The binder, a nanobody, covers a largely helical patch on the Clp protease adapter protein ClpS of Spirochaeta thermophila, where hydrophobic side chains lie among polar and charged ones. All structures and binding effects here are predictions, and none of the binders has been made or assayed.

Target sequence: MEDIAAREGTVAEEWTPLFEEEEAVEEETEVSEPEMYWVVLLNDDFTPMEFVVDILVDIFHKDRVEATKIMLTVHRTGKGKVATYPYDIAVTKVAQVHRRAREAGHPLRCTVEKA

Starting binder: QVQLVESGGGLVQAGDSLRLSCAASGRTLETIIDGWFRQALGKEREFVAVIFPIVGITYYTDSVKGRFTISRDNAKNTVYLQMNSLKPEDTAVYYCARIEDPDDFDPEDLEFYQYWGQGTQVTVSS

Backbone model:
């Protein structure tokens, strides 16, 4: 898991050790700091701006002004970096964004990039 | 080039209400942030309120929360400041200000606002 392919986001599919639960939580991980990943929102022409702000407030705990700044960056440039997390947490955040967006009927996409 | 013109100022007594208007000339844009600032005699211009309707932002300086309300009529290209329960410390020249097509901003920082009105005097007597 240390080596993270990726940006391409399908990294999760390659990560399939034979017994991912055996001593999965190797207590020895305290040796090094985890690699950090940006969660990145991607622009589309259909997701309302207020919904993007709401996502940033609710899932990423941004105040509404900061969330608006990030939303404006996404709108004008095509993408916006939201925050950094260890890989597993970053992927969890992406899943939360996709779940909220699809439940609301929006195509909003989110991905991870190695920091 | 946008021009902003404030109106509605005047002399009132403590406890009264006033409604300020800021009419904008020029073209209409989708992404517009409008704000109100004020400047009391001998002081620096300070933030009062901001509205960014497309994302549901209204935000106020602490001293006016619950008393002042900012709103915007897009059809008239006009922003309003409803000021209730006025106090002598609200006495100031009030300015409207605008950011068009923001890519970043701090609502309380004058440096981000691209266009400014000429100001309207509000005087609240004790």
């Amino acid at each position: 898991m240390e080596d993270i392919a990726a940006r391409e986001g399908t990294v999760a599919e390659e990560w399939t050790p034979l017994f991912e639960e055996e001593e999965a939580v190797e207590e020895e991980t305290e040796v090094s700091e985890p690699e950090m990943y940006w969660v990145v929102l991607l622009n589309d022409d259909f997701t309302p701006m207020e919904f993007v702000v709401d996502i940033l407030v609710d899932i990423f705990h941004k105040d509404r002004v900061e969330a608006t700044k990030i939303m404006l960056t996404v709108h004008r440039t095509g993408k916006g970096k939201v925050a950094t997390y260890p890989y597993d947490i970053a992927v969890t955040k992406v899943a939360q964004v996709h779940r909220r967006a699809r439940e609301a009927g929006h195509p909003l996409r989110c991905t991870v990039e190695k920091a | 080039q946008v021009q902003l013109v404030e109106s509605g100022g005047g002399l009132v007594q403590a406890g009264d209400s006033l409604r300020l208007s800021c009419a904008a000339s020029g073209r209409t844009l989708e992404t517009i942030i409008d704000g109100w600032f004020r400047q009391a005699l001998g002081k620096e211009r300070e933030f009062v309120a901001v509205i960014f309707p497309i994302v549901g932002i209204t935000y106020y300086t602490d001293s006016v929360k619950g008393r002042f309300t900012i709103s915007r009529d897009n059809a008239k290209n006009t922003v309003y400041l409803q000021m209730n329960s006025l106090k002598p410390e609200d006495t100031a020249v009030y300015y409207c200000a605008r950011i068009e097509d923001p890519d970043d901003f701090d609502p309380e920082d004058l440096e981000f606002y691209q266009y400014w009105g000429q100001g309207t005097q509000v005087t609240v007597s004790s």

Residues are numbered sequentially along each chain, not by an antibody scheme. Initially, the binder's CDR2 loop meets target M49, V53, R64, T68 and L72, and its CDR3 loop meets target V65, T68, K69 and L72. Each design is made from, and compared with, the best so far, called the parent sequence.

## Design 1

I54F/V55L/I57S/F105D alters three CDR2 residues that together cover target M49, V53, R64 and T68, plus the CDR3 ring lying on target V65, T68 and L72. The design ranks far lower. No reliable binding mode emerges. Putting a charge against hydrophobic surface may contribute, but the four effects cannot be separated.

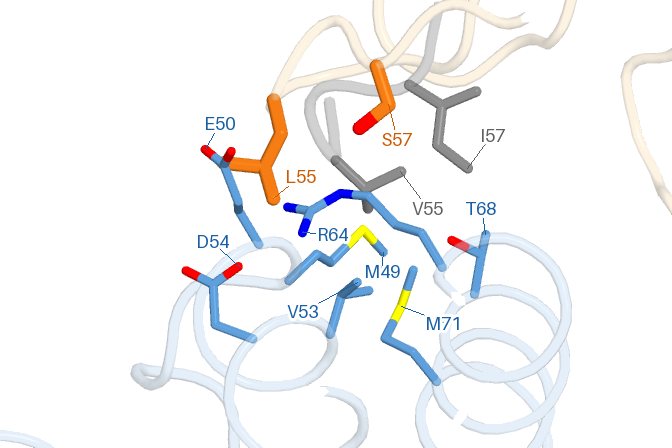
V55L and I57S overlaid on the parent pose near target M49, V53, R64 and T68, with old side chains gray, new ones orange and target residues blue. These views use one predicted model apiece and draw its polar contacts as dashes; the text counts only contacts that most of the models share.

## Design 2

In T31R/D103Y/F105L/D106P, binder F105 is replaced along with three residues that only graze the target: T31 at M49, D103 at T73 and R76, and D106 at K69. This combination ranks far lower and cannot be placed with confidence. A smaller side chain at 105 or a proline constraining CDR3 could be responsible.

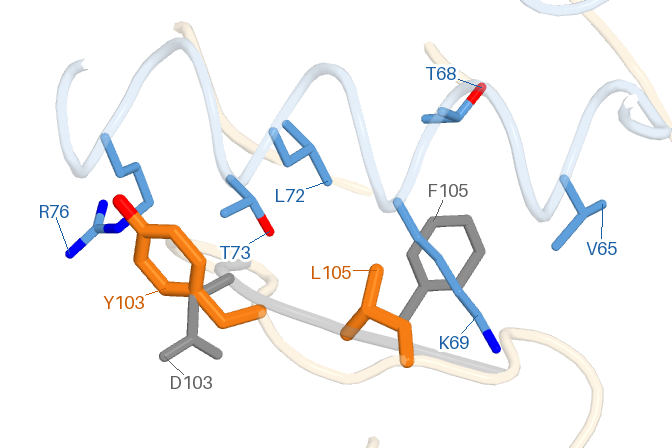
F105L and D103Y overlaid on the parent pose near target V65, K69, L72 and R76.

## Design 3

F105Y adds a hydroxyl to the residue that rests on target V65, T68 and L72 and makes a backbone hydrogen bond to target K69. It ranks lower than the parent sequence. Its placement is uncertain, perhaps because the starting arrangement accommodates a polar ring tip poorly.

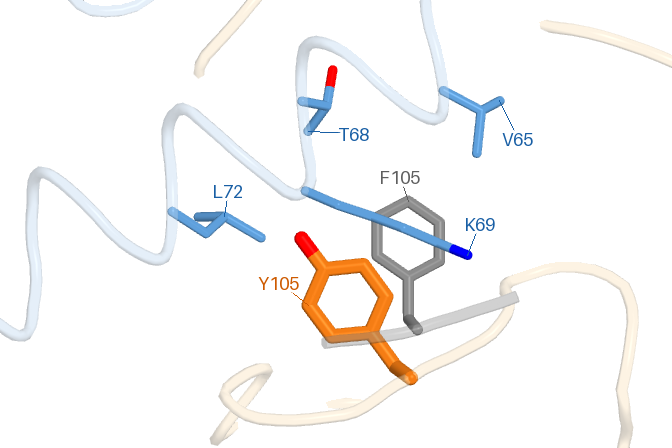
F105Y overlaid on the parent pose beside target V65, T68, K69 and L72.

## Design 4

Binder P102, in CDR3, sits against target L72. With P102Y, the design ranks far lower. No dependable complex is predicted; the ring may be too bulky here, or proline may help shape the starting loop.

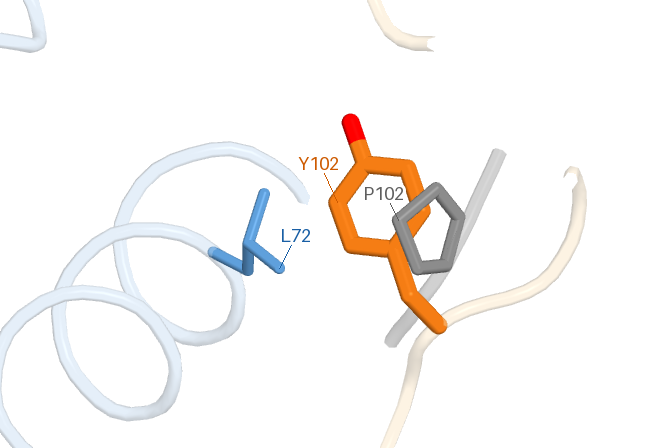
P102Y overlaid on the parent pose beside target L72.

## Design 5

D101I removes a CDR3 carboxylate in slight contact with target R76. The result ranks lower, with no well-defined binding mode. An acid near this arginine may be useful even without close pairing.

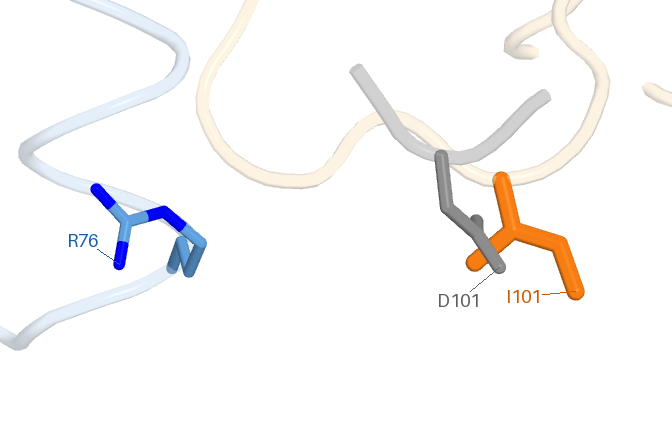
D101I beside target R76.

## Design 6

Y59F/P102D/F105Y/E108Y changes binder P102 and F105, both of which touch target L72, and binder Y59 and E108, neither of which has a consistent contact. The design ranks far higher and becomes the parent sequence.

The binder shifts on the target. Its F59 now lies on target R64 and V65, and its Y108 on V65. Binder Y105 packs against target K69 and keeps the backbone hydrogen bond, while binder D102 just brushes target R76. In CDR1, E30 forms a salt bridge with that arginine and I32 rests against it. Binder I54 reaches target L72, although binder V55 loses target V53 and its hydrogen bond to R64.

New aromatic packing and charge pairing probably outweigh these losses, but no single mutation can be credited. F105Y, unfavorable alone, is carried forward, suggesting that its effect may depend on context.

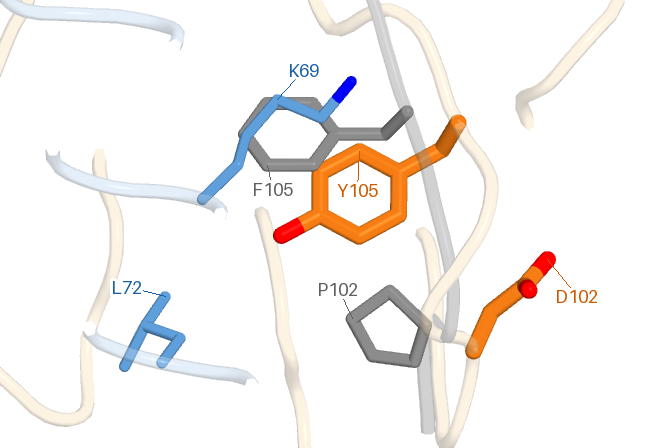
F105Y and P102D near target K69 and L72, with the previous binder overlaid on the new pose.

## Design 7

F52Y modifies a CDR2 ring that contacts target T68, K69 and L72. This single hydroxyl makes the design rank far lower. No convincing complex remains, plausibly because a polar group at the center of the interface would be crowded or buried without a partner.

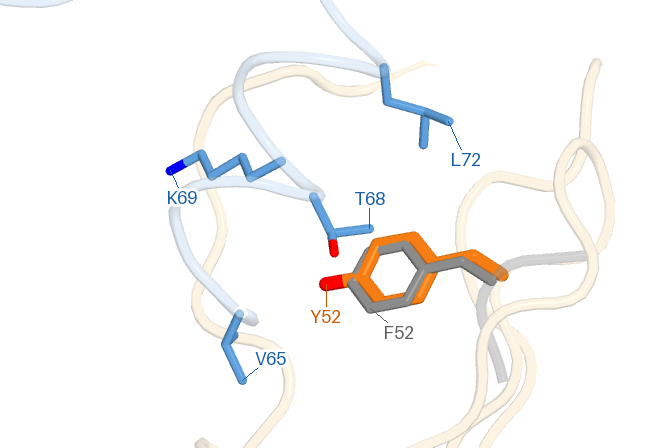
F52Y among target V65, T68, K69 and L72.

## Design 8

L29F/I32L/D103P/Y105D spans CDR1 and CDR3. Binder L29 has no stable contact, I32 packs against target R76, D103 forms a salt bridge with it, and Y105 engages target K69. The variant ranks far lower, and its position is unresolved. Losing both the salt bridge and the ring against the lysine is a likely cause.

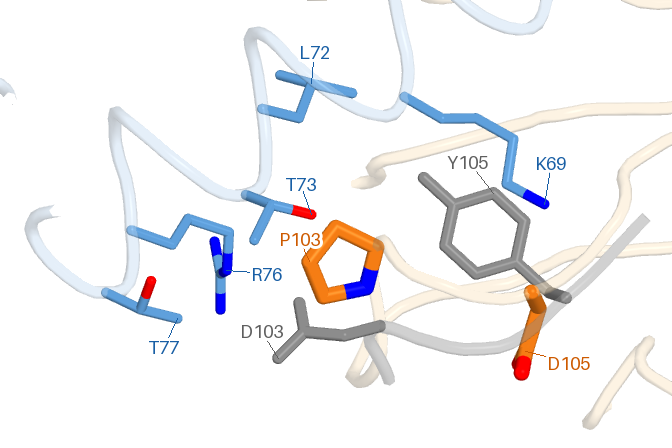
D103P and Y105D near target K69, T73, R76 and T77.

## Design 9

I57N/D102Q/D103H/P107K replaces binder I57 on target T68, binder P107 on target V65, and two acids near target R76. Relative to the parent sequence, it ranks far lower. The prediction settles on no clear pose. Fewer acids by the arginine and polar groups at two packing sites could each contribute.

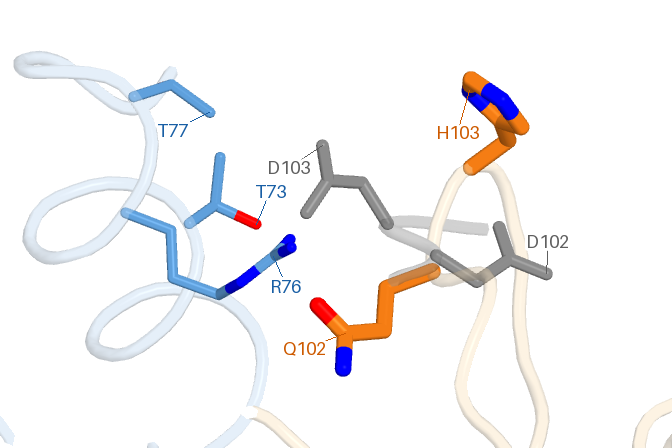
D103H and D102Q overlaid on the parent pose near target T73, R76 and T77.

## Design 10

I54L/I57H/F59H/D101E affects three CDR2 residues that together touch target M49, R64, V65, T68, L72 and R76, and lengthens an acid now paired with R76. These mutations rank far lower as a set, leaving no trustworthy contacts to examine. The two histidines may be too polar for the packing they inherit.

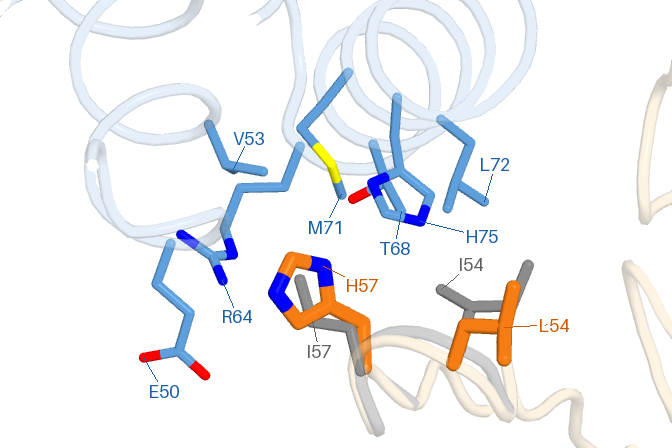
I54L and I57H overlaid on the parent pose near target R64, T68, M71 and L72.

## Design 11

I57Y puts an aromatic ring in place of the CDR2 isoleucine on target T68. It ranks higher and is carried forward as the parent sequence. Binder Y57 still touches T68, and the gains appear elsewhere: binder F52, F59 and D103 add contacts with target V65, T68 and T77, respectively, while binder I54 leaves target M49. The larger residue may seat its neighbors more closely along the helix.

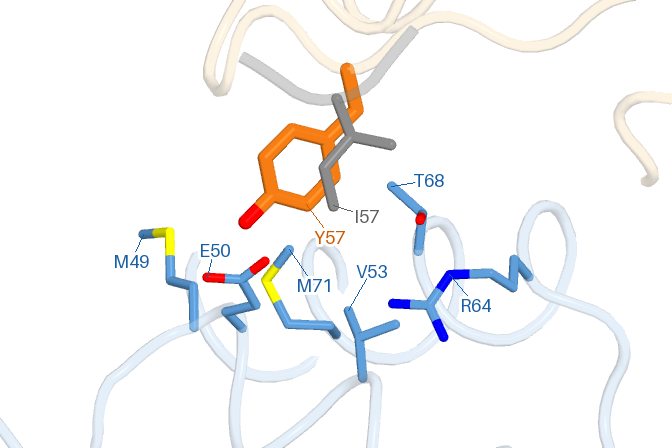
I57Y near target M49, E50, R64, T68 and M71.

## Design 12

E30D/Y57H/D101E/Y108F resizes two acids paired with target R76, swaps the ring on target T68, and removes the hydroxyl from binder Y108, which hydrogen-bonds to target D63 and packs against D63 and V65. The design ranks far lower. It has no reliable pose despite keeping both acids, so side-chain reach and hydrogen bonding may matter as well as charge.

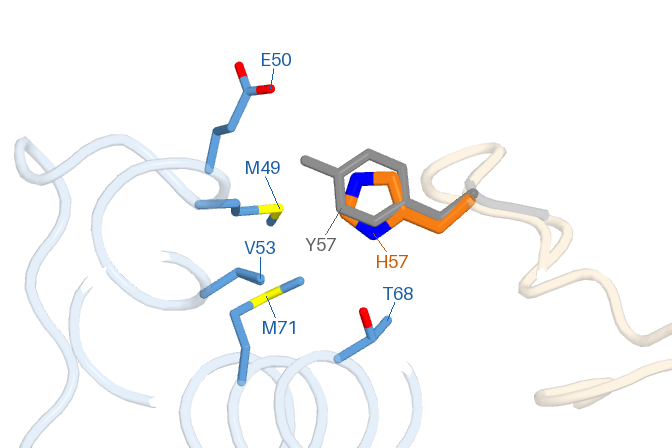
Y57H overlaid on the parent pose near target M49, E50, V53 and T68.

## Design 13

Y57N exchanges the tyrosine on target T68 for a small amide. The mutant ranks far lower and is not confidently docked. Asparagine probably lacks the nonpolar bulk that isoleucine and tyrosine both supply.

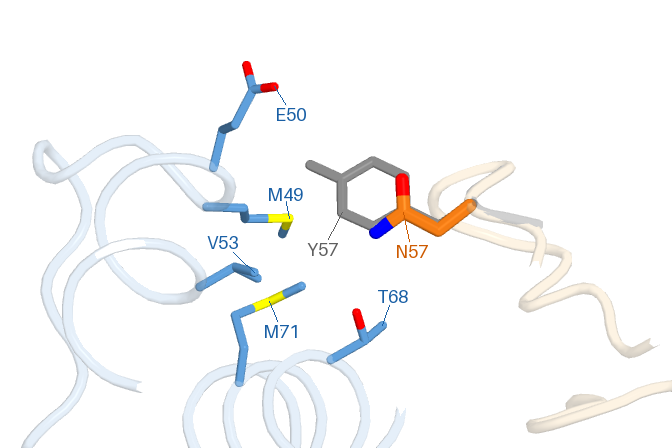
Y57N overlaid on the parent pose near target V53, T68 and M71.

## Design 14

Y57F keeps the ring on target T68 and deletes only its hydroxyl. Phenylalanine ranks lower than tyrosine. Binder F57 touches target E50 as well as T68, but binder F52 loses target V65 and K69, and binder Y108 loses its hydrogen bond to target D63. The hydroxyl may help position the binder, though no direct contact explains how.

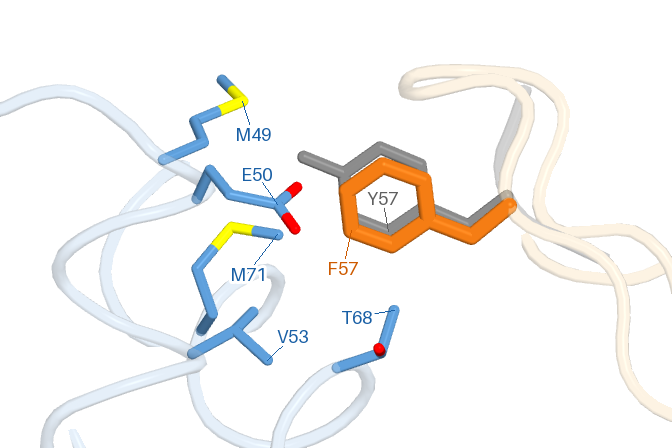
Y57F near target M49, E50, V53 and T68.

## Design 15

Binder F59 spans target R64, V65 and T68. When F59L makes it aliphatic, the design ranks far lower. Leucine retains only V65, while binder F52 loses target V65 and K69 and binder D103 loses target T77. Binder E30, I54 and Y57 gain packing on target R76, M49 and R64, respectively, but this apparently cannot replace a broad ring bridging three residues.

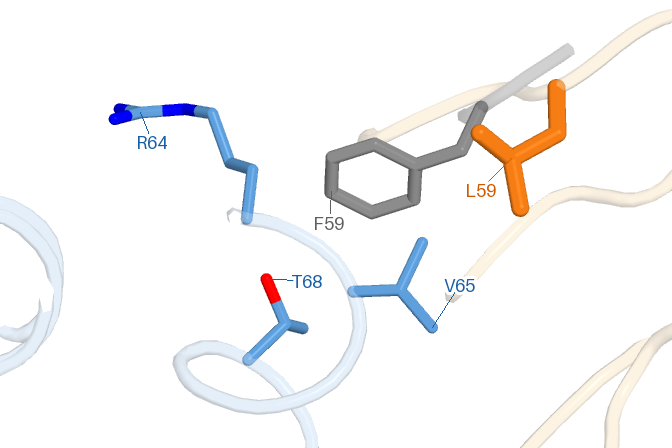
F59L beside target R64, V65 and T68.

## Design 16

Y105S shortens the CDR3 residue lying against target K69. Serine here ranks far lower. Binder S105 and D102 both make backbone hydrogen bonds to K69, but the ring's packing is gone, suggesting that covering the lysine's hydrocarbon stem matters more.

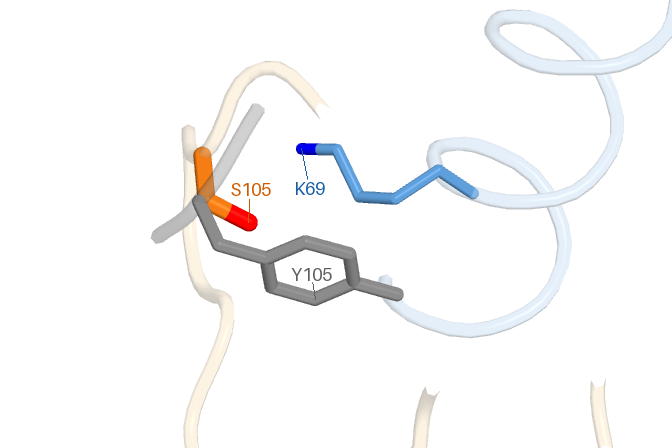
Y105S beside target K69.

## What the predictions favor

The best overall is design 11, which carries I57Y/Y59F/P102D/F105Y/E108Y. It ranks far higher than the starting binder, and its interface is predicted with moderate confidence.

Final binder: QVQLVESGGGLVQAGDSLRLSCAASGRTLETIIDGWFRQALGKEREFVAVIFPIVGYTFYTDSVKGRFTISRDNAKNTVYLQMNSLKPEDTAVYYCARIEDDDDYDPYDLEFYQYWGQGTQVTVSS

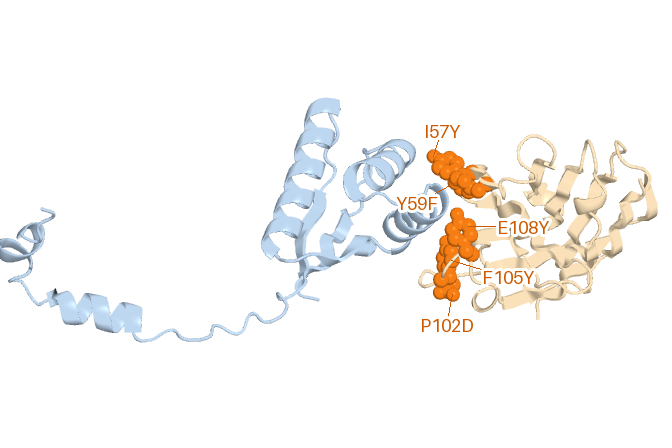
The whole final complex, with the target pale blue, the binder pale orange and side chains that differ from the start as orange spheres.

The predictions favor aromatic side chains along the target helix from R64 to L72. On the binder, this means phenylalanine at 52 over target V65, T68, K69 and L72, phenylalanine at 59 across R64, V65 and T68, and tyrosines at 57 and 105 on T68 and K69, respectively. Single mutations support each of these four choices. Binder Y108 adds a hydrogen bond to target D63, and binder I32, I54, V55 and P107 supply nonpolar packing, though none of these is tested alone.

At the other end of the patch, the models favor acids around target R76, which pairs with binder E30, D101 and D103. Designs that remove or resize these acids all rank lower, mostly with other mutations present. The clearest changes to avoid for predicted binding are a hydroxyl on the ring at 52, a small polar residue at 57 or 105, and leucine in place of the ring at 59.